Interviewer: What chemical problem does this site on Streptomyces aspartate kinase pose?

Designer: Exposed tryptophan, phenylalanine and methionine side chains lie beside several aspartates. A binder has to cover a greasy surface while satisfying the polar groups it takes away from water. All structures and binding outcomes here are computed, not measured.

Interviewer: The target sequence is: MEQAKITDIAQDRSEAKITLIGVPTKPSVTGQILRALAVSGLVVGTISQSTNRSADDRIDITFTVPNKLGWRAMTQLMNLRTAFDFDDVLFDDHIGRVSLRGFGMRADPGVLAKFCETLARHRISIDLITTSELQISAVCHDSRLTEAVRALSAAFQLPAVSEPKVPAELGR

The starting nanobody is: QLQLVESGGGLVQAGGSLRLSCTASGSTSHAGWFRQGPGKEREFVAVINLYLNAIYYVDSVKGRFTISRDNAKNTLYLQMNSLKSEDTAVYYCAAIPPGPNRRLYWGKGTRVTVSS

Here is the predicted structure of the unmutated complex.
Amino acid sequence: MEQAKITDIAQDRSEAKITLIGVPTKPSVTGQILRALAVSGLVVGTISQSTNRSADDRIDITFTVPNKLGWRAMTQLMNLRTAFDFDDVLFDDHIGRVSLRGFGMRADPGVLAKFCETLARHRISIDLITTSELQISAVCHDSRLTEAVRALSAAFQLPAVSEPKVPAELGR
Amino acid sequence: QLQLVESGGGLVQAGGSLRLSCTASGSTSHAGWFRQGPGKEREFVAVINLYLNAIYYVDSVKGRFTISRDNAKNTLYLQMNSLKSEDTAVYYCAAIPPGPNRRLYWGKGTRVTVSS
Repeated sequence: MEQAKITDIAQDRSEAKITLIGVPTKPSVTGQILRALAVSGLVVGTISQSTNRSADDRIDITFTVPNKLGWRAMTQLMNLRTAFDFDDVLFDDHIGRVSLRGFGMRADPGVLAKFCETLARHRISIDLITTSELQISAVCHDSRLTEAVRALSAAFQLPAVSEPKVPAELGR
Repeated sequence: QLQLVESGGGLVQAGGSLRLSCTASGSTSHAGWFRQGPGKEREFVAVINLYLNAIYYVDSVKGRFTISRDNAKNTLYLQMNSLKSEDTAVYYCAAIPPGPNRRLYWGKGTRVTVSS
């Protein structure tokens, strides 16, 4: 059995999280919203959809954007609210991202389990999680990010690697 | 429920200055200004993140507009200098209260008219 090779752990505080509340589940709506943001030059990061348990057939959509562009994204979404018939937009720039990077991650399901168990032992809530062959990435509260990195570094026996981004109001 | 009251709008000649004020009924974690010009959609102007003391401006107002605050009075200011006809709009105060409530609250707006 081929095992994953874990190479490093990274952190990033340069993102904000936006949540659209009550988006209609029509198949094209998410794509149309993302198209409208792209026209404004907005690059979104992690996207997650969750199903509302109510009978009104609506979902919440959560995604990340570069923090410096968060208010441009909020403005565009406020302008689109009536057209796409969603209920509200929430903004959170108190997030951090921790990423476990390497190779073969999808061939070794124990790595994801260990990642999540490690954060749970430290009582760190995960807002968003993604996986690929090259990384496992989680978004948590920014106050917990340093602890998350330290805990994962210890659990996977790796030094932490990060490149803090300089905040800027313009693209990049 | 956070309430926001704007003031300071009016008629001003191009090249002139105006200061807008926004008084909040309580504390905020983020506060800022948005505007809607005639026949245009609402756009972001300036925001301050009060936790980080980080300030963001839309490119078209950088160097001309300055956002500031008086925390003792829960009051936000927008100093607008070198005004242009393109700055004519209804200006809205917006804010997010501290804590887990991340909802954006809005004022009713104050009109700014820049005449040439």

Numbering runs sequentially along each chain, without an antibody scheme. What does R102V do in CDR3, the binder's third recognition loop?

Designer: It is predicted to be tolerated, with no gain, so the start remains the running best. Arg102 lies against the target's Phe91 and forms a salt bridge with its Asp92. The valine variant cannot be placed reliably, so this is thin evidence that arginine is dispensable.

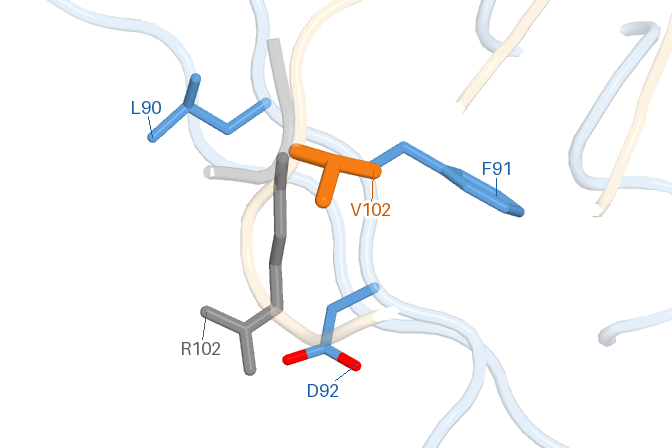
R102V near target Leu90, Phe91 and Asp92, with the old side chain gray, the new one orange and target residues blue. Each close-up shows one of several predicted models, with close polar atoms joined by dashes; the text goes by what most predictions agree on, which may be fewer bonds.

Interviewer: And next door, R103Y?

Designer: Predicted binding is weaker. Arg103 pairs with the target's Asp88, and neutral tyrosine cannot supply that charge. This is a plausible cause, although the variant's pose is uncertain.

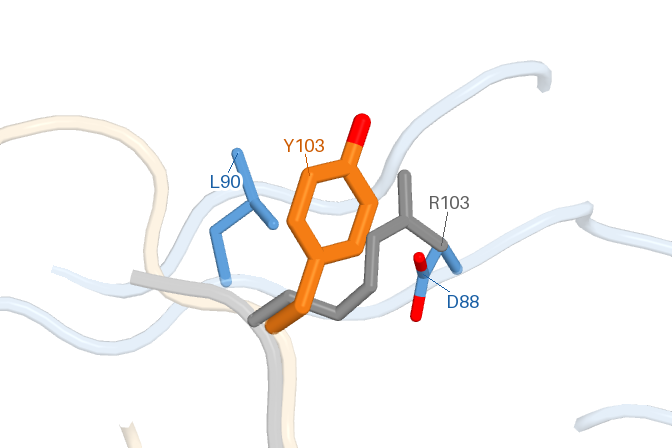
R103Y laid onto the earlier design's pose, beside target Asp88 and Leu90.

Interviewer: What about H30A, in CDR1?

Designer: The predicted effect is positive, and it becomes the running best. His30 touches the target's Trp71 and hydrogen-bonds to its Asp93, while alanine keeps only the Trp71 contact. The binder shifts, and its Tyr51 gains contact with target Asp93 and Asp142, including a hydrogen bond to the latter. The smaller side chain may permit a better overall fit.

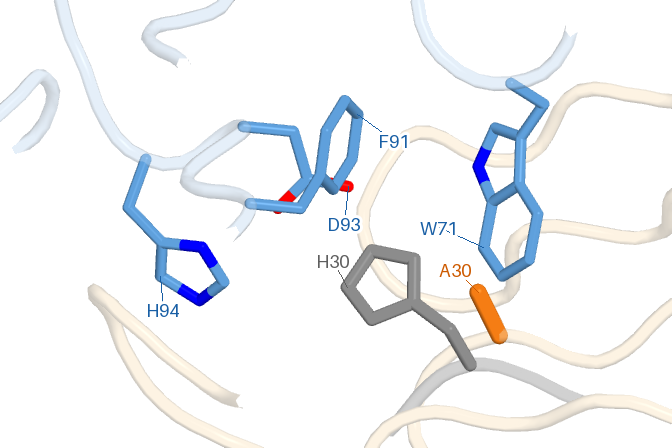
H30A with target Trp71, Phe91, Asp93 and His94.

Interviewer: How does Y51L fare, in CDR2?

Designer: That variant is far less likely to bind, by the model. Tyr51 rests against the target's Asp93, His94 and Asp142 and hydrogen-bonds to Asp142. Leucine gives no dependable pose, but losing both ring and hydroxyl probably suits this polar patch poorly.

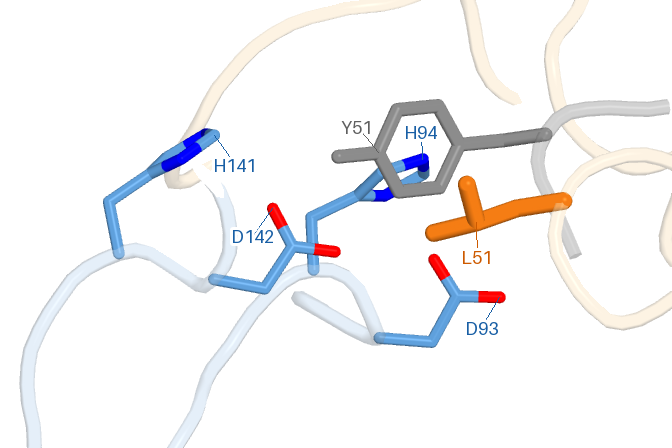
Y51L with target Asp93, His94, His141 and Asp142.

Interviewer: And N49R, in the same loop?

Designer: It is predicted to be very damaging. Asn49 hydrogen-bonds to the target's Asp93. Arginine may be too long for that spot, though the variant's placement is too uncertain to show it.

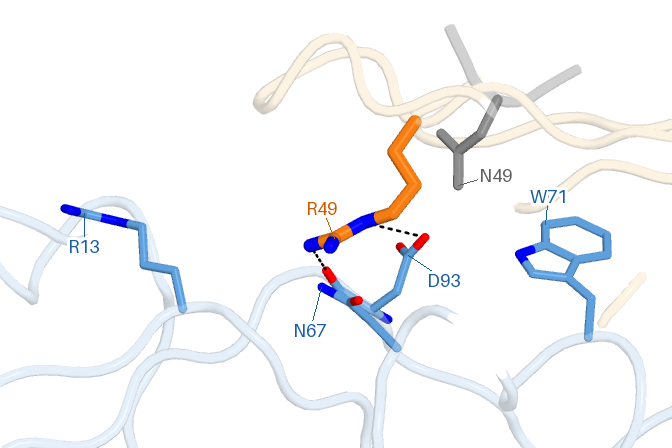
N49R among target Arg13, Asn67, Trp71 and Asp93.

Interviewer: What happens with L52R?

Designer: The modelled interaction gets stronger, and the edit is kept. Leu52 simply touches the target's Asn67 and Asp93. Arginine retains those contacts and hydrogen-bonds to the target backbone at Arg13, Glu15, Asp93 and Ile95. Its guanidinium group suits backbone carbonyls, which apparently outweighs a lost contact between binder Trp106 and target Met78.

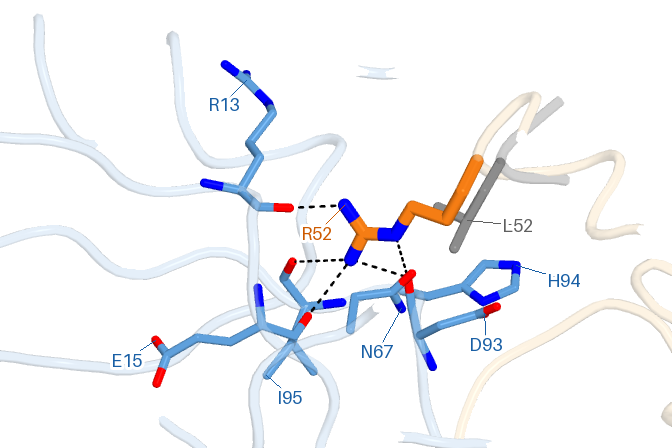
L52R with target Arg13, Glu15, Asn67, Asp93 and Ile95.

Interviewer: Back in CDR3, what does N101T do?

Designer: Predicted binding is much weaker. Asn101 hydrogen-bonds to the target's Lys17 and sits against its Asp92, bonding to that residue through the backbone. Threonine is shorter and branches near the main chain, so it may not support this arrangement. No trustworthy pose emerges to confirm that.

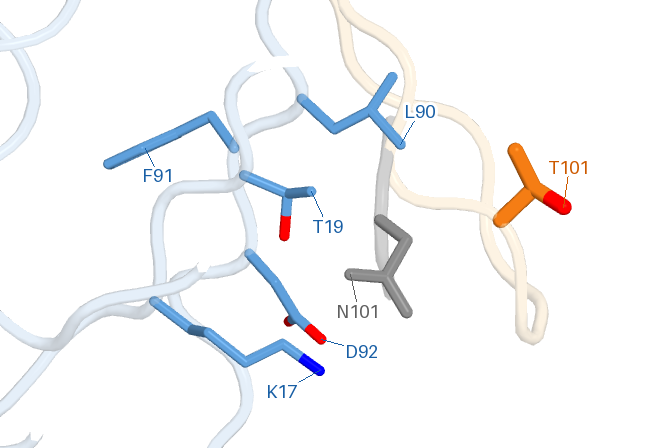
N101T near target Lys17, Thr19, Phe91 and Asp92.

Interviewer: And G99Y?

Designer: The predicted effect is negative. Gly99 makes a backbone hydrogen bond to the target's His94, whereas tyrosine leans on His94 and neighbouring His141. New contacts appear elsewhere, including a salt bridge from binder Arg52 to target Asp142, but binder Asn101 loses target Asp92 and binder Phe34 loses target Thr75. Glycine may allow a loop shape that tyrosine disturbs.

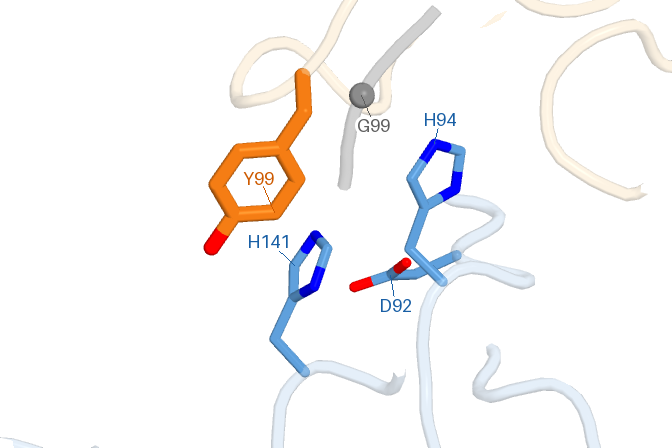
G99Y with target Asp92, His94 and His141.

Interviewer: What about A31M, at the end of CDR1?

Designer: It is predicted to be advantageous and joins the running best. Both alanine and methionine only graze the target's Trp71, so local contacts do not explain the gain. The effect may be indirect, since binder Phe44 and Trp106 regain contact with target Thr75 and Met78, respectively.

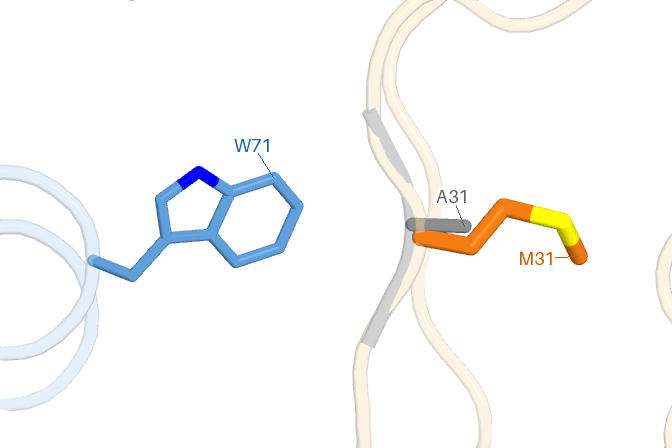
A31M beside target Trp71.

Interviewer: On that background, how does R102L do?

Designer: The modelled interaction gets much weaker. Here Arg102 shares a main-chain hydrogen bond with the target's Phe91, and leucine instead touches its Asp92. Binder Tyr51, Gly99 and Asn101 also lose contacts along target Asp92 to His94. Since valine appears tolerated in the starting design, lost charge alone is a poor explanation. Side-chain shape or the changed background may matter.

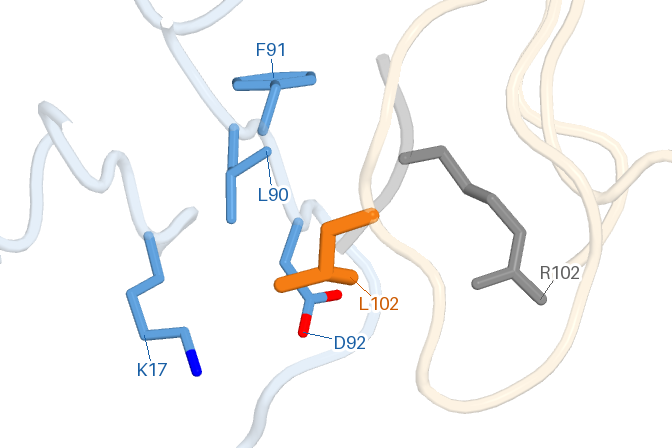
R102L with target Lys17, Leu90, Phe91 and Asp92.

Interviewer: What does N49R do in the current running best?

Designer: Again, predicted binding is far weaker. Arginine replaces the hydrogen bond to target Asp93 with a salt bridge and also touches target Asn67. However, binder Phe44, Tyr51 and Gly99 lose contacts with target Thr75, Asp93 and His94, respectively. Making room for the charge pair seems to cost more than it returns.

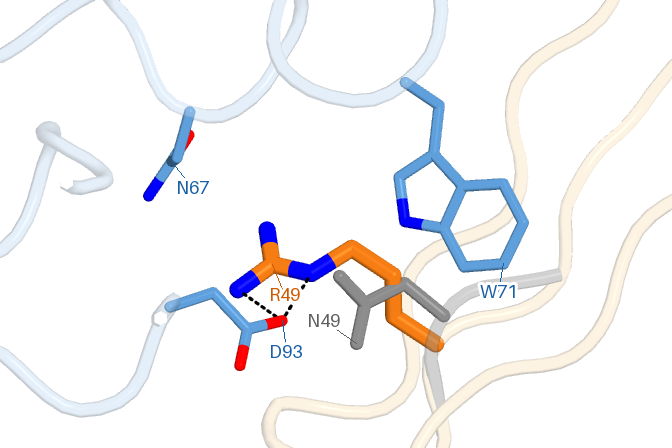
N49R with target Asn67, Trp71 and Asp93.

Interviewer: And Y56Q, just past CDR2?

Designer: Predicted binding is about the same, so tyrosine stays. Either side chain lies against the target's Lys68, suggesting that this contact needs no ring. Binder Phe44 loses target Thr75 without evident cost.

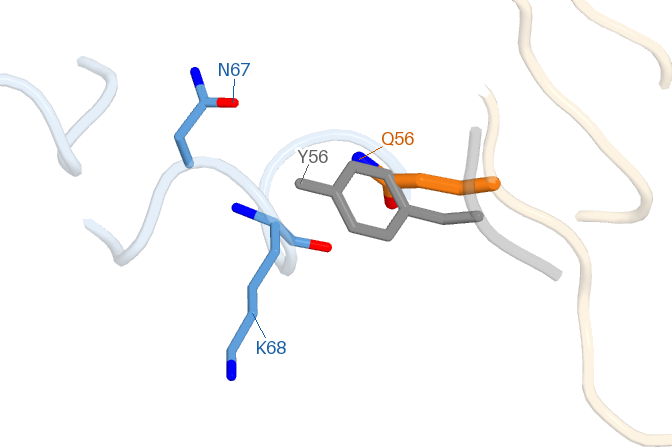
Y56Q beside target Asn67 and Lys68.

Interviewer: How about N101Y?

Designer: The predicted effect is strongly negative. Asparagine's hold on target Asp92 disappears, and tyrosine finds no lasting partner. Binder Arg102 gains a salt bridge to Asp92 and binder Tyr56 reaches target Glu169, but the binder's Phe44, Tyr51 and Gly99 all lose contacts. Together with threonine, this suggests a specific need for asparagine's size and bonding geometry.

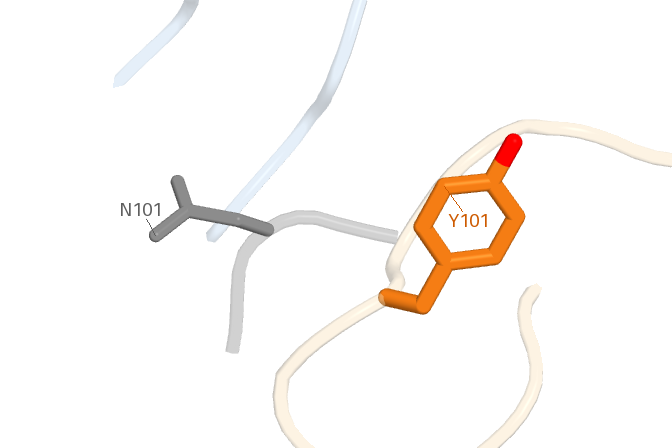
N101Y with the old binder laid onto the new pose and no target residue close enough to draw.

Interviewer: What does V47L do, just before CDR2?

Designer: That variant is less likely to bind, by the model. Valine and leucine both contact the target's Trp71, so the contacts leave the difference unexplained. Compact valine may simply fit better.

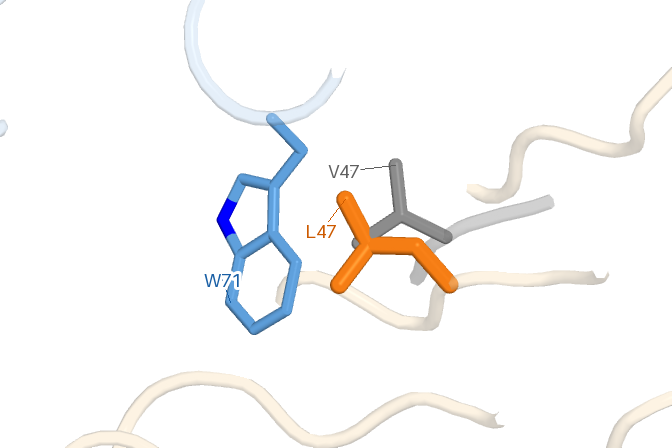
V47L beside target Trp71.

Interviewer: And A95W, at the base of CDR3?

Designer: It is predicted to be tolerated, but brings no advantage and is not kept. Like alanine, tryptophan hardly reaches the target's Trp71, so the extra bulk seems to add little interface.

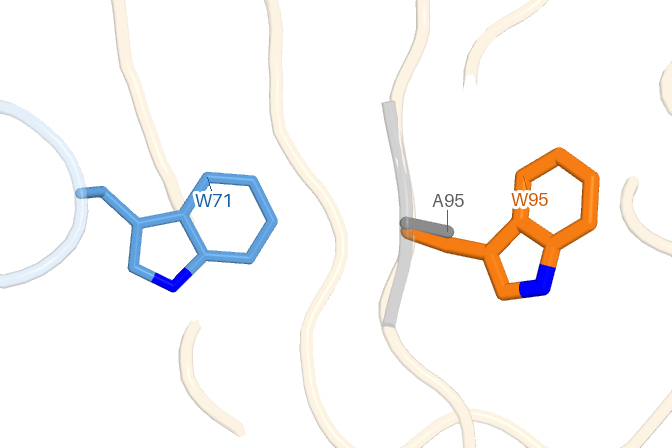
A95W near target Trp71.

Interviewer: What about its neighbour, A94F?

Designer: Predicted binding is stronger, and this becomes the running best. Alanine only brushes the target's Trp71, while phenylalanine settles against it, plausibly filling space beside the indole ring. Binder Arg42 also gains contact with target Met78 and Asn79.

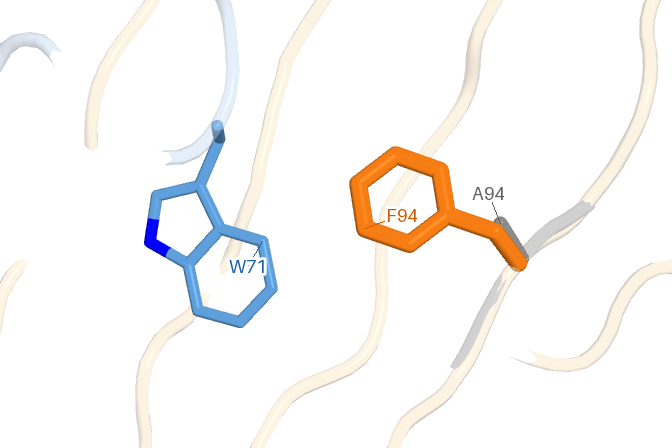
A94F beside target Trp71.

Interviewer: Which design ranks highest overall?

Designer: The one carrying H30A, A31M, L52R and A94F. Its predicted binding is far stronger than the start's, and its interface is modelled with confidence.

Its sequence is: QLQLVESGGGLVQAGGSLRLSCTASGSTSAMGWFRQGPGKEREFVAVINLYRNAIYYVDSVKGRFTISRDNAKNTLYLQMNSLKSEDTAVYYCFAIPPGPNRRLYWGKGTRVTVSS

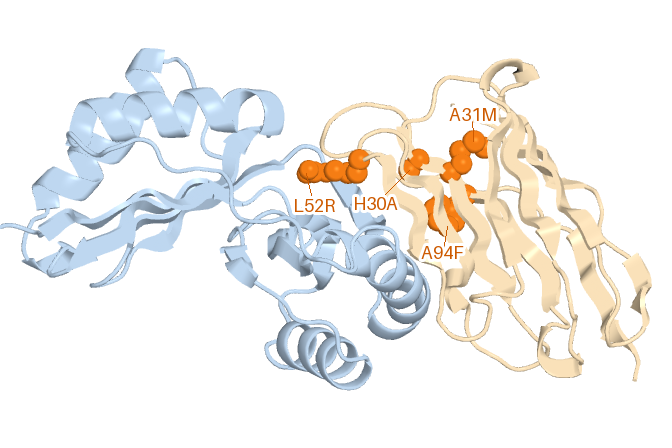
The whole final complex, with the target pale blue, the binder pale orange and side chains that differ from the start as orange spheres.

Interviewer: So what does this target want from a binder?

Designer: The predictions favor a nonpolar cradle around the target's Trp71, made from binder Ala30, Phe44, Val47, Phe94, Ile96 and Leu104, with Phe34 and Trp106 covering target Met78. Size preferences are local: small at 30, valine over leucine at 47, an aromatic ring at 94, and methionine at 31, perhaps as indirect support.

On the polar side, they favor well-placed hydrogen bonds: binder Asn49 to target Asp93, Tyr51 to target Asp142, Arg52 to the target backbone, and Asn101 to target Lys17 and Asp92. They also favor keeping the binder's Gly99 and Arg102, with their backbone bonds, and its positive Arg103 opposite target Asp88.

They argue against arginine at binder position 49, leucine at 51 or 102, tyrosine at 99 or 103, and threonine or tyrosine at 101. In these models, even a new salt bridge is a poor trade when the surrounding contacts come apart.